The target was the TonB-like protein from Flavobacterium.

Target sequence: MKKILLFLSLFLVQYAYTQTSESVKTENTKDVELLPSPENTSKVYNMGLVDTTPEYPGGMSEFYKFVSKNYRVPNVDKLKGKVIVSFIVDKDGSVYDVKVLRDVGFGTGNEAIRVFKLMPKWKPAIQNDKPVRCKYLLPISISTE

Starting binder sequence: SKRELELYENLEDFFEDLFKEFRELRSSGSGDAEEWIRELLFFREVFQQFFGDGDFEEFLRRFLAQ

Computed backbone of the complex, before any changes:
């Protein structure tokens, strides 16, 4: 399995380097820390940059129960795929800006949007002992026979 | 008929499932390297949006070293 990781890593870096990084003139302003302190209250953090990621109240088992109860899988034979959803968890735990990054058709993405807008408040992300806004990524696997 | 929905507990489980699918496609001899690469680039872009620049490779390396 180490060979696959090494292959994927080398290939991905090489491919991205030849296609995007050489043409990148977007002056990595997001990496320059233009907003080092006072705009933290308006900033949306990536999951990898926070000390504690957002958490559904009661933990992931409660989240699974909520989604299983509310998500309507389409009545389509042999549908298999991954729906990729993102949303923002605000400082007070409110969920907003639900986006579908990948859809497998048949209303699967719109159903994810509907269900995720029904979620209760989450436990917000923590950074430097303070609640912060954080983007959250959630892949959902769907399989029908 | 069976209709199932499954949530990934974390992105490591998601990527493990994804790599398993790619290994099966590759071993069948009918794998399309372009499609597989396209999927990896999509997920690299997704990873960067949620985990910051630069560390998809390190994330995968640490995940697979276990």
């Amino acid at each position: 399995m180490k060979k696959i990781l090494l292959f994927l890593s080398l290939f991905l870096v090489q491919y991205a380097y030849t296609q995007t990084s050489e043409s990148v003139k977007t002056e990595n302003t997001k990496d320059v820390e233009l907003l080092p302190s006072p705009e933290n209250t308006s900033k949306v953090y990536n999951m990898g940059l926070v000390d504690t990621t957002p958490e559904y109240p009661g933990g992931m088992s409660e989240f699974y129960k909520f989604v299983s109860k509310n998500y309507r899988v389409p009545n389509v034979d042999k549908l298999k795929g991954k729906v990729i959803v993102s949303f923002i968890v605000d400082k007070d735990g409110s969920v907003y800006d639900v986006k579908v990054l990948r859809d497998v058709g048949f209303g699967t993405g719109n159903e994810a949007i509907r269900v995720f807008k029904l979620m209760p408040k989450w436990k917000p992300a923590i950074q430097n002992d303070k609640p912060v806004r954080c983007k959250y990524l959630l892949p959902i696997s769907i399989s029908t026979e | 008929s069976k209709r199932e929905l499954e949530l990934y507990e974390n992105l490591e489980d998601f990527f493990e499932d994804l790599f398993k699918e790619f290994r099966e496609l590759r071993s069948s001899g009918s794998g399309d390297a372009e499609e597989w690469i396209r999927e990896l680039l999509f997920f690299r872009e997704v990873f960067q949006q949620f985990f910051g620049d630069g560390d998809f490779e390190e994330f995968l390396r640490r995940f697979l070293a276990q």

Nothing was measured at the bench: every structure and every effect on binding below was predicted by a model.

## Round 1: Leu41Phe/Arg61Lys

The starting binder, serving as the current lead, received Leu41Phe/Arg61Lys. Leu41, in its second helix, lay against target Tyr15, while Arg61, in its third, had no lasting target contact. If both substitutions were made, binding would probably be unaffected. Phe41 met target Phe11 instead, apparently trading one hydrophobic contact for another, and Lys61 stayed free. Neither was kept.

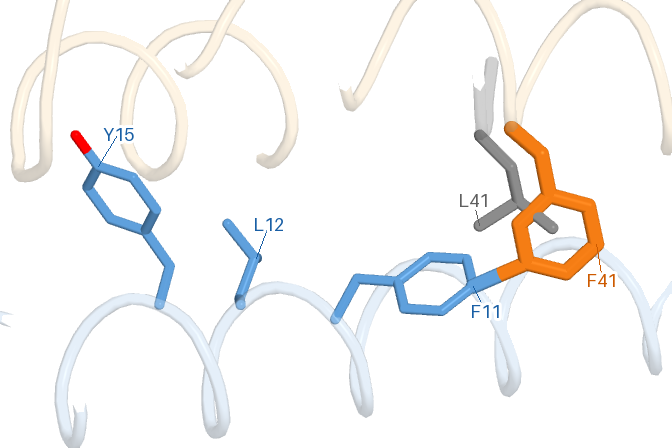
Leu41Phe is shown with the old side chain in gray, the new one in orange, and target Phe11, Leu12 and Tyr15 in blue. In every panel, a dashed line is a polar contact in that particular model; the text counts only contacts that most of the models share.

## Round 2: Glu57Asp

Glu57, in the binder's third helix, had no regular partner on the target. When Glu57Asp was assessed, it was predicted to bind about as strongly as the current lead. Asp57 found no partner either, so shortening this acidic side chain probably mattered little. The lead stood.

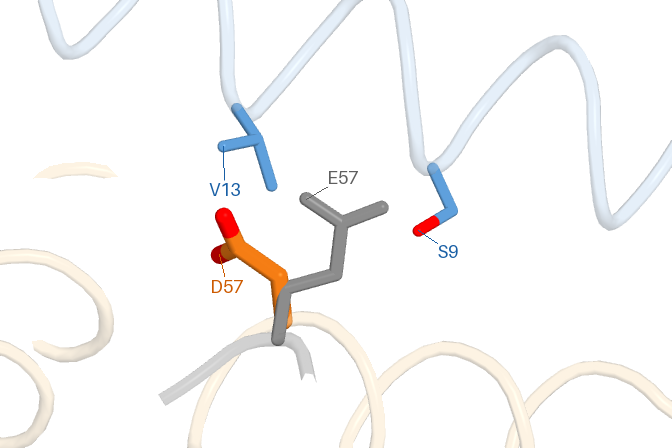
Glu57Asp is shown with target Ser9 and Val13.

## Round 3: Phe42Glu/Phe50Val

Phe42Glu/Phe50Val replaced two rings in the binder's second helix. Phe42 rested on target Leu101 and Arg102. Phe50 touched target Met47, Ser86, Lys135, Tyr136 and Leu137, and its backbone hydrogen-bonded to those of Met47 and Gly48.

In summary, predicted binding moved downward. The variant could not be placed reliably on the target and was dropped. Lost hydrophobic surface or a charge beside target Leu101 could have been responsible, but this round could not separate the substitutions.

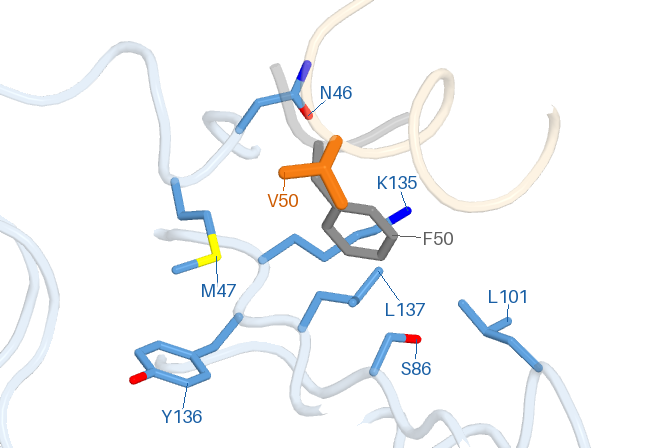
Phe50Val is shown with target residues including Met47, Ser86, Lys135, Tyr136 and Leu137.

## Round 4: Arg23Ile/Ile37Ser

Arg23, in the binder's first helix, made no persistent target contact, while Ile37, in the second, touched target Phe11. With Arg23Ile/Ile37Ser, binding would probably remain much the same. Neither new residue engaged the target, suggesting that the Phe11 contact was dispensable. The pair was not retained.

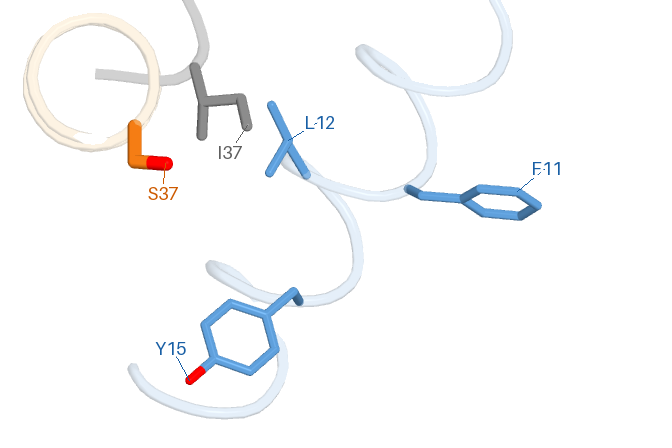
Ile37Ser is shown with target Phe11, Leu12 and Tyr15.

## Round 5: Phe50Tyr

Phe50Tyr added a hydroxyl to the binder ring that lay between target Met47 and the strand bearing Lys135 to Leu137. The variant's modelled binding roughly matched that of the current lead, which stayed in place.

The binder shifted, and Tyr50 kept only the Met47 contact and the backbone bond to Gly48. The phenylalanine's broad footprint therefore seemed less important than it looked.

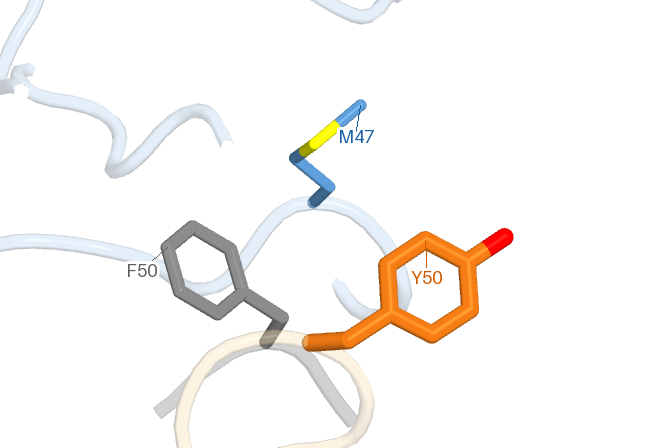
Phe50Tyr is shown with target Met47, the old binder superimposed on the new pose.

## Round 6: Phe50Val

Phe50Val was now tried alone, removing the same ring from between target Met47 and Leu137. The predicted direction for binding was upward, and the variant became the current lead.

In a shifted pose, Val50 kept the backbone bond to target Gly48 and touched Leu137. Binder Gln49 gained a hydrogen bond to target Lys135 and also reached Leu137, which binder Leu11 and Val46 left. A compact hydrophobic side chain may have let the helix settle better than either ring did. The result also pointed to Phe42Glu as the likely liability in round 3.

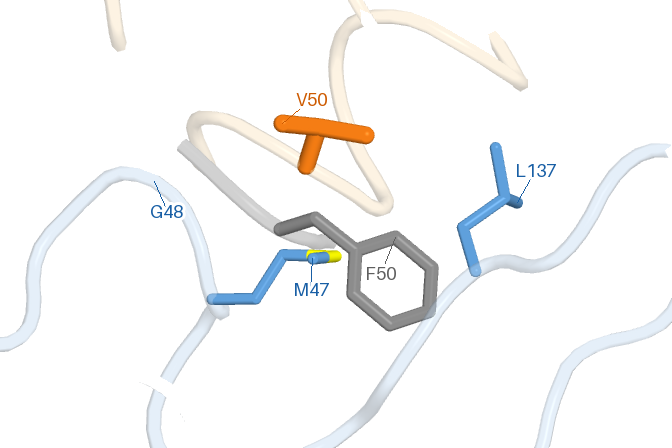
Phe50Val is shown with target Met47, Gly48 and Leu137, the old binder superimposed on the new pose.

## Round 7: Leu18Ile

Leu18, in the binder's first helix, leaned on target Lys82. If Leu18Ile were made, binding would probably change little. Ile18 kept that contact while the pose moved. Binder Phe43 reached target Ile84 and Arg102, but the binder's hydrogen bonds to the Asn46 backbone region disappeared, so gains and losses may have cancelled. Leu18 was retained.

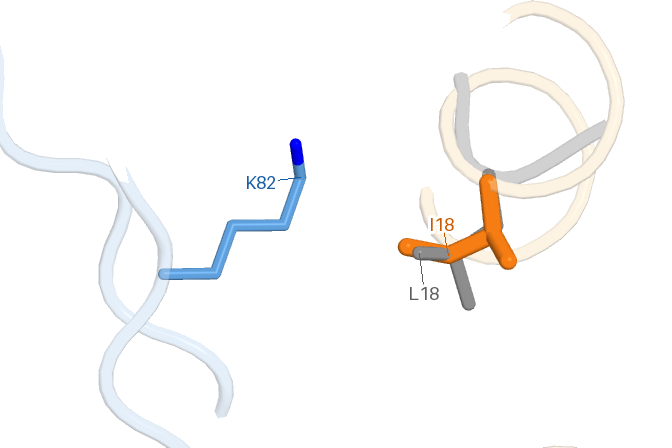
Leu18Ile is shown with target Lys82, the old binder superimposed on the new pose.

## Round 8: Arg3Leu

Arg3, in the binder's N-terminal strand, lay against target Val73 and Thr144. The Arg3Leu variant was predicted to bind less strongly than the current lead and was set aside.

Leu3 touched only Val73, and the binder shifted. Binder Lys2 lost its backbone bond to target Glu145, and binder Leu5 left target Tyr71 and Val73. Arginine's long side chain probably helped hold the end of the strand in place.

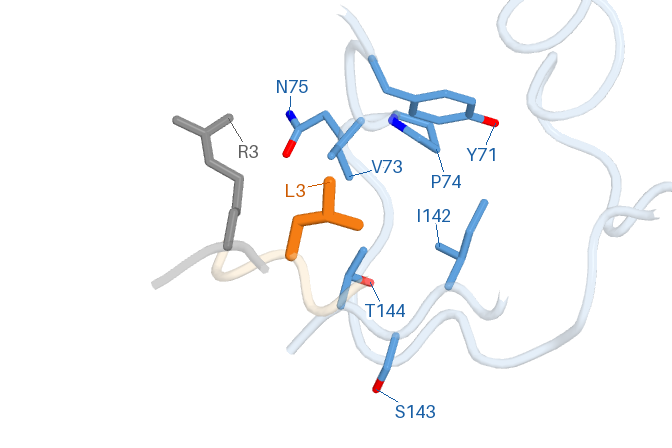
Arg3Leu is shown with target residues including Tyr71, Val73 and Thr144.

## Round 9: Leu7Glu

Leu7Glu altered the loop after the binder's strand, where Leu7 nestled against target Tyr64, Val67 and Ile140. Here the computed effect on binding was downward. No trustworthy bound arrangement emerged, and the lead was unchanged. Burying a carboxylate among nonpolar side chains means stripping away its water with little compensation, which was the likely difficulty.

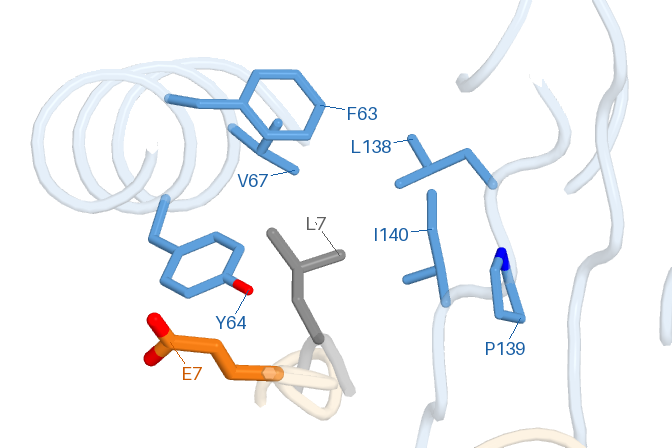
Leu7Glu is shown with target residues including Phe63, Tyr64, Val67 and Ile140, the variant superimposed on the earlier design's pose.

## Round 10: Glu6Arg

Glu6 paired the binder's strand with target Ser141 through a backbone hydrogen bond. If Glu6Arg reversed its charge, binding would probably be improved, and this variant became the current lead.

Arg6 made the same bond, while binder Tyr8 lost a hydrogen bond involving target Tyr64. These contacts did not explain the gain, although longer-range electrostatics might have contributed.

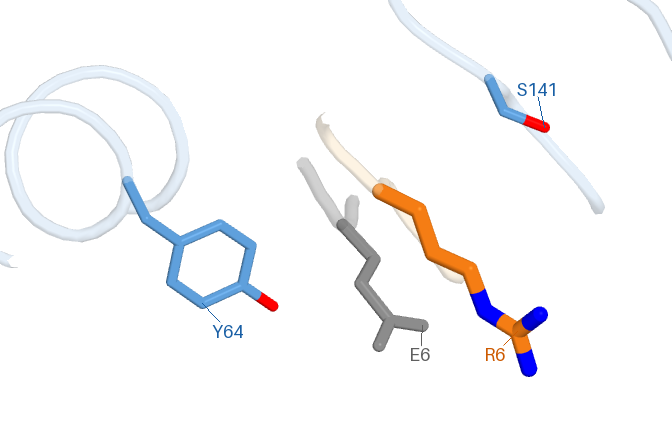
Glu6Arg is shown with target Tyr64 and Ser141.

## Round 11: Arg6Glu/Val50Ala

Arg6Glu/Val50Ala restored the binder's original glutamate and trimmed position 50. Arg6 had paired with the target's Ser141 backbone, and Val50 had bonded to Gly48 and touched Leu137. The variant was predicted to bind far less strongly than the current lead and was discarded.

Both positions still made backbone bonds, but Ala50 did not reach Leu137. Undoing round 10 presumably explained part of the decline, and alanine may have been too small, though it was never tried alone.

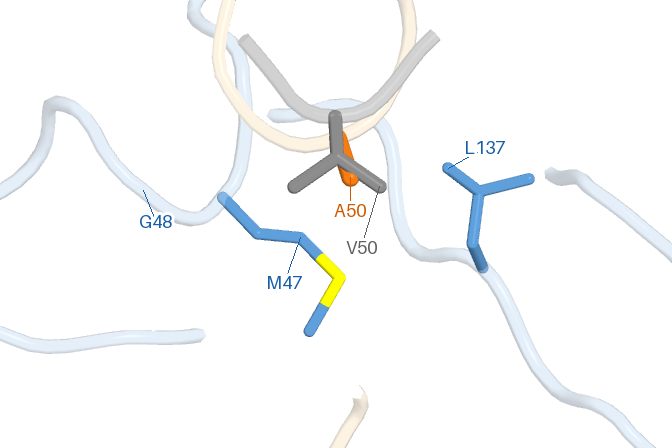
Val50Ala is shown with target Met47, Gly48 and Leu137.

## Round 12: Gln49Met

Gln49, in the binder's second helix, touched target Leu101 and Leu137, hydrogen-bonded to Lys135, and made a backbone hydrogen bond with Asn46. For Gln49Met, predicted binding moved in neither direction, so Gln49 stayed.

Met49 kept the Asn46 bond and lay against Leu101 and Lys135, while binder Val50 picked up target Met47. Nonpolar contact apparently made up for the missing Lys135 hydrogen bond.

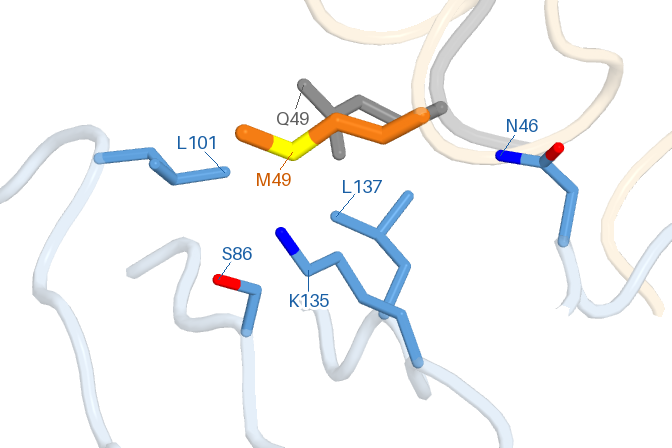
Gln49Met is shown with target Asn46, Ser86, Leu101, Lys135 and Leu137.

## Round 13: Leu7Trp

In the current lead, binder Leu7 sat among target Phe63, Tyr64, Val67 and Ile140. Were Leu7Trp introduced, binding would probably be compromised, and it was not adopted.

Trp7 kept the three helical partners but missed Ile140, and binder Arg3 lost a hydrogen bond to the target's Val73 backbone. Hydrophobicity alone seemed insufficient, with the indole probably too bulky to sit where leucine had.

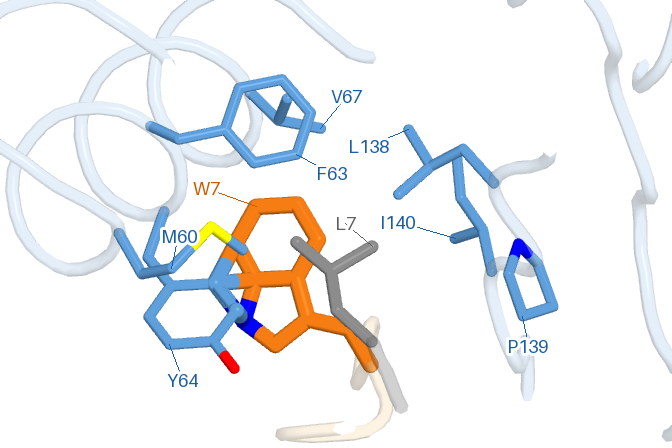
Leu7Trp is shown with target residues including Phe63, Tyr64, Val67 and Ile140.

## Round 14: Arg6Lys/Leu7Thr

Arg6Lys/Leu7Thr changed both the binder residue paired with target Ser141 and its neighbour in the hydrophobic pocket. On assessment, modelled binding was much weaker than that of the current lead, which was kept.

Lys6 preserved the charge and backbone bond, but Thr7 touched only target Tyr64. A small, polar residue leaving the pocket underfilled was the likelier cause, although neither substitution was isolated.

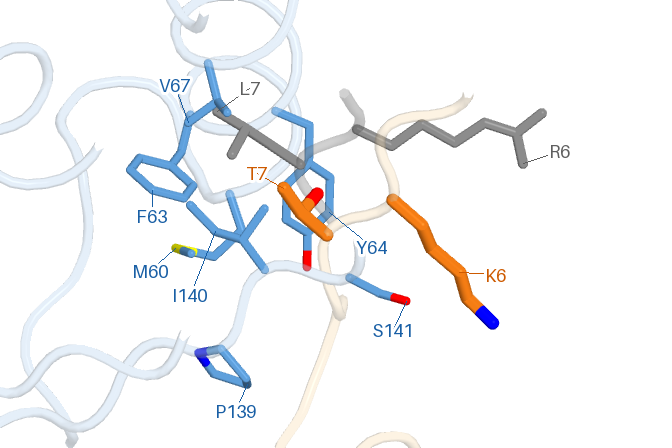
Arg6Lys/Leu7Thr is shown with target residues including Phe63, Tyr64, Val67, Ile140 and Ser141.

## Round 15: Phe51Asp

Phe51, in the binder's second helix, covered target Gly48. With Phe51Asp, predicted binding went sharply downward, and the substitution was rejected.

Asp51 only grazed target Leu49, and binder Leu11 and Phe14 lost their contacts with target Met47 and Leu137, respectively. Glycine leaves backbone exposed for a ring to lie on, a role that a short, charged side chain probably could not fill.

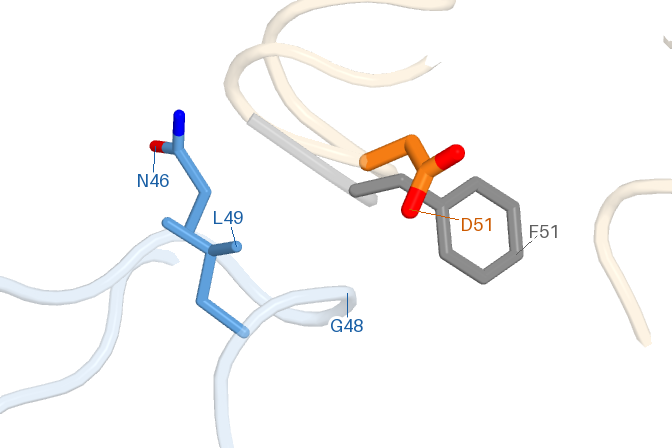
Phe51Asp is shown with target Asn46, Gly48 and Leu49.

## Round 16: Leu5Ile/Phe51Tyr

Leu5, in the binder's strand, touched target Val67, Tyr71, Val73 and Ile140 and made a backbone hydrogen bond with Tyr64. Binder Phe51 lay over target Gly48. If Leu5Ile/Phe51Tyr were made, binding would probably be strengthened, and both entered the current lead.

Ile5 retained only Tyr71 and Val73, and Tyr51 still covered Gly48, so the contacts offered no clear explanation. Isoleucine's preference for strands may have helped, but neither substitution could be credited alone.

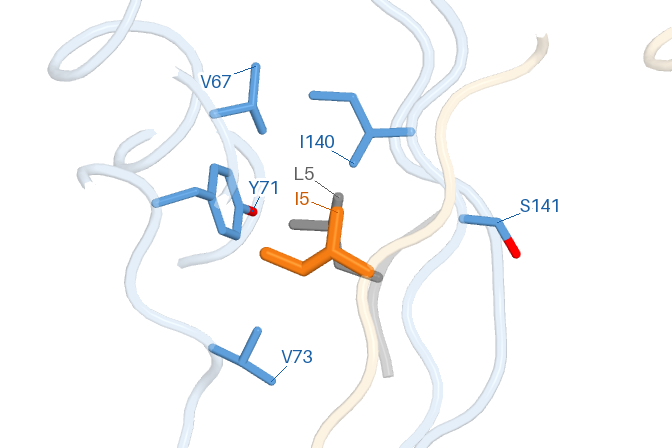
Leu5Ile is shown with target Val67, Tyr71, Val73, Ile140 and Ser141.

## Round 17: Glu12Met/Leu64Ile

Glu12Met/Leu64Ile changed residues in the binder's first and third helices, neither in sustained contact with the target. The variant was predicted to bind more strongly than the current lead and replaced it.

Met12 stayed off the target, while Ile64 met target Leu6. Binder Ile5 gained a backbone hydrogen bond with target Tyr64, and binder Glu9 and Leu11 reached target Met60 and Pro139, respectively. The benefit may have been partly indirect, and it belonged to the pair.

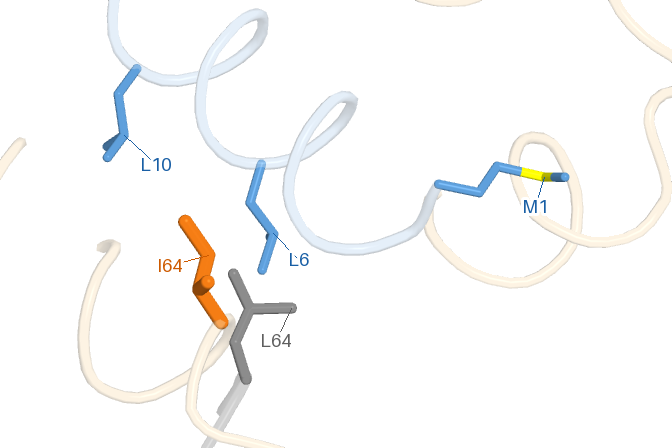
Leu64Ile is shown with target Met1, Leu6 and Leu10.

## Round 18: Asp17Glu

Asp17, in the binder's first helix, only brushed target Lys82. For Asp17Glu, the computed effect on binding was essentially neutral, and it was not carried forward. The longer Glu17 formed a salt bridge with Lys82, but binder Glu21 already made one, so another may have added little.

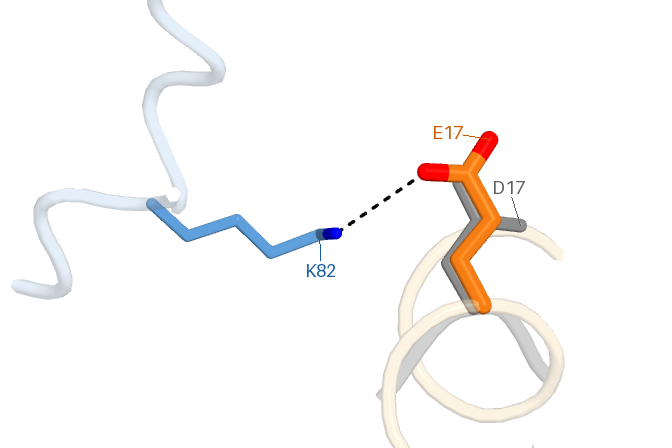
Asp17Glu is shown with target Lys82.

## The resulting design and the target's preferences

The best design overall came from round 17 and carried Leu5Ile/Glu6Arg/Glu12Met/Phe50Val/Phe51Tyr/Leu64Ile. Its interface was modelled with confidence, and its predicted binding was far better than that of the starting binder.

Final binder sequence: SKREIRLYENLMDFFEDLFKEFRELRSSGSGDAEEWIRELLFFREVFQQVYGDGDFEEFLRRFIAQ

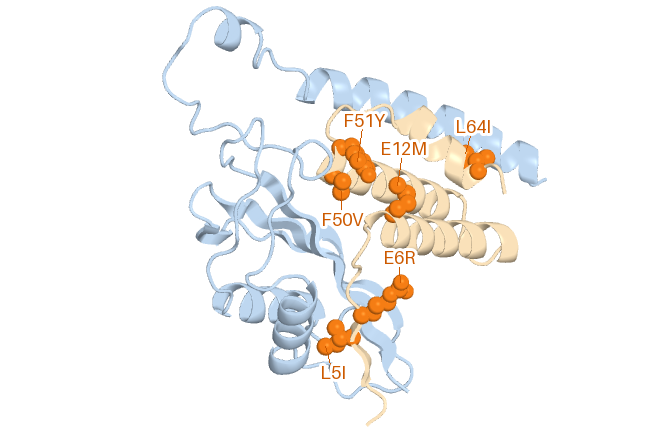
The final complex is shown with the target in pale blue, the binder in pale orange, and side chains that differ from the start as orange spheres.

The predictions favored a binder strand whose residues 2, 4 and 6 paired with the backbone of target Glu145, Ser143 and Ser141. Arginine was preferred to leucine at binder position 3 and to glutamate at 6, while an aliphatic residue at 5 covered target Tyr71 and Val73. Position 7 called for a medium-sized hydrophobic side chain, leucine, against target Phe63, Tyr64, Val67 and Ile140.

On the binder's helices, the favored designs kept Phe14 against target Ile84 and Pro139, and Phe42 against Leu101 and Arg102. Binder Glu21 and Glu39 formed salt bridges with target Lys82 and Arg102, though neither they nor Phe14 were varied. Position 50 did best with compact valine beside target Leu137, and 51 with an aromatic ring over Gly48.

The predictions argued against acidic residues at binder positions 7, 51 and probably 42, and against tryptophan at 7. Threonine at 7 and alanine at 50 also looked unfavorable, though each was seen only alongside another substitution.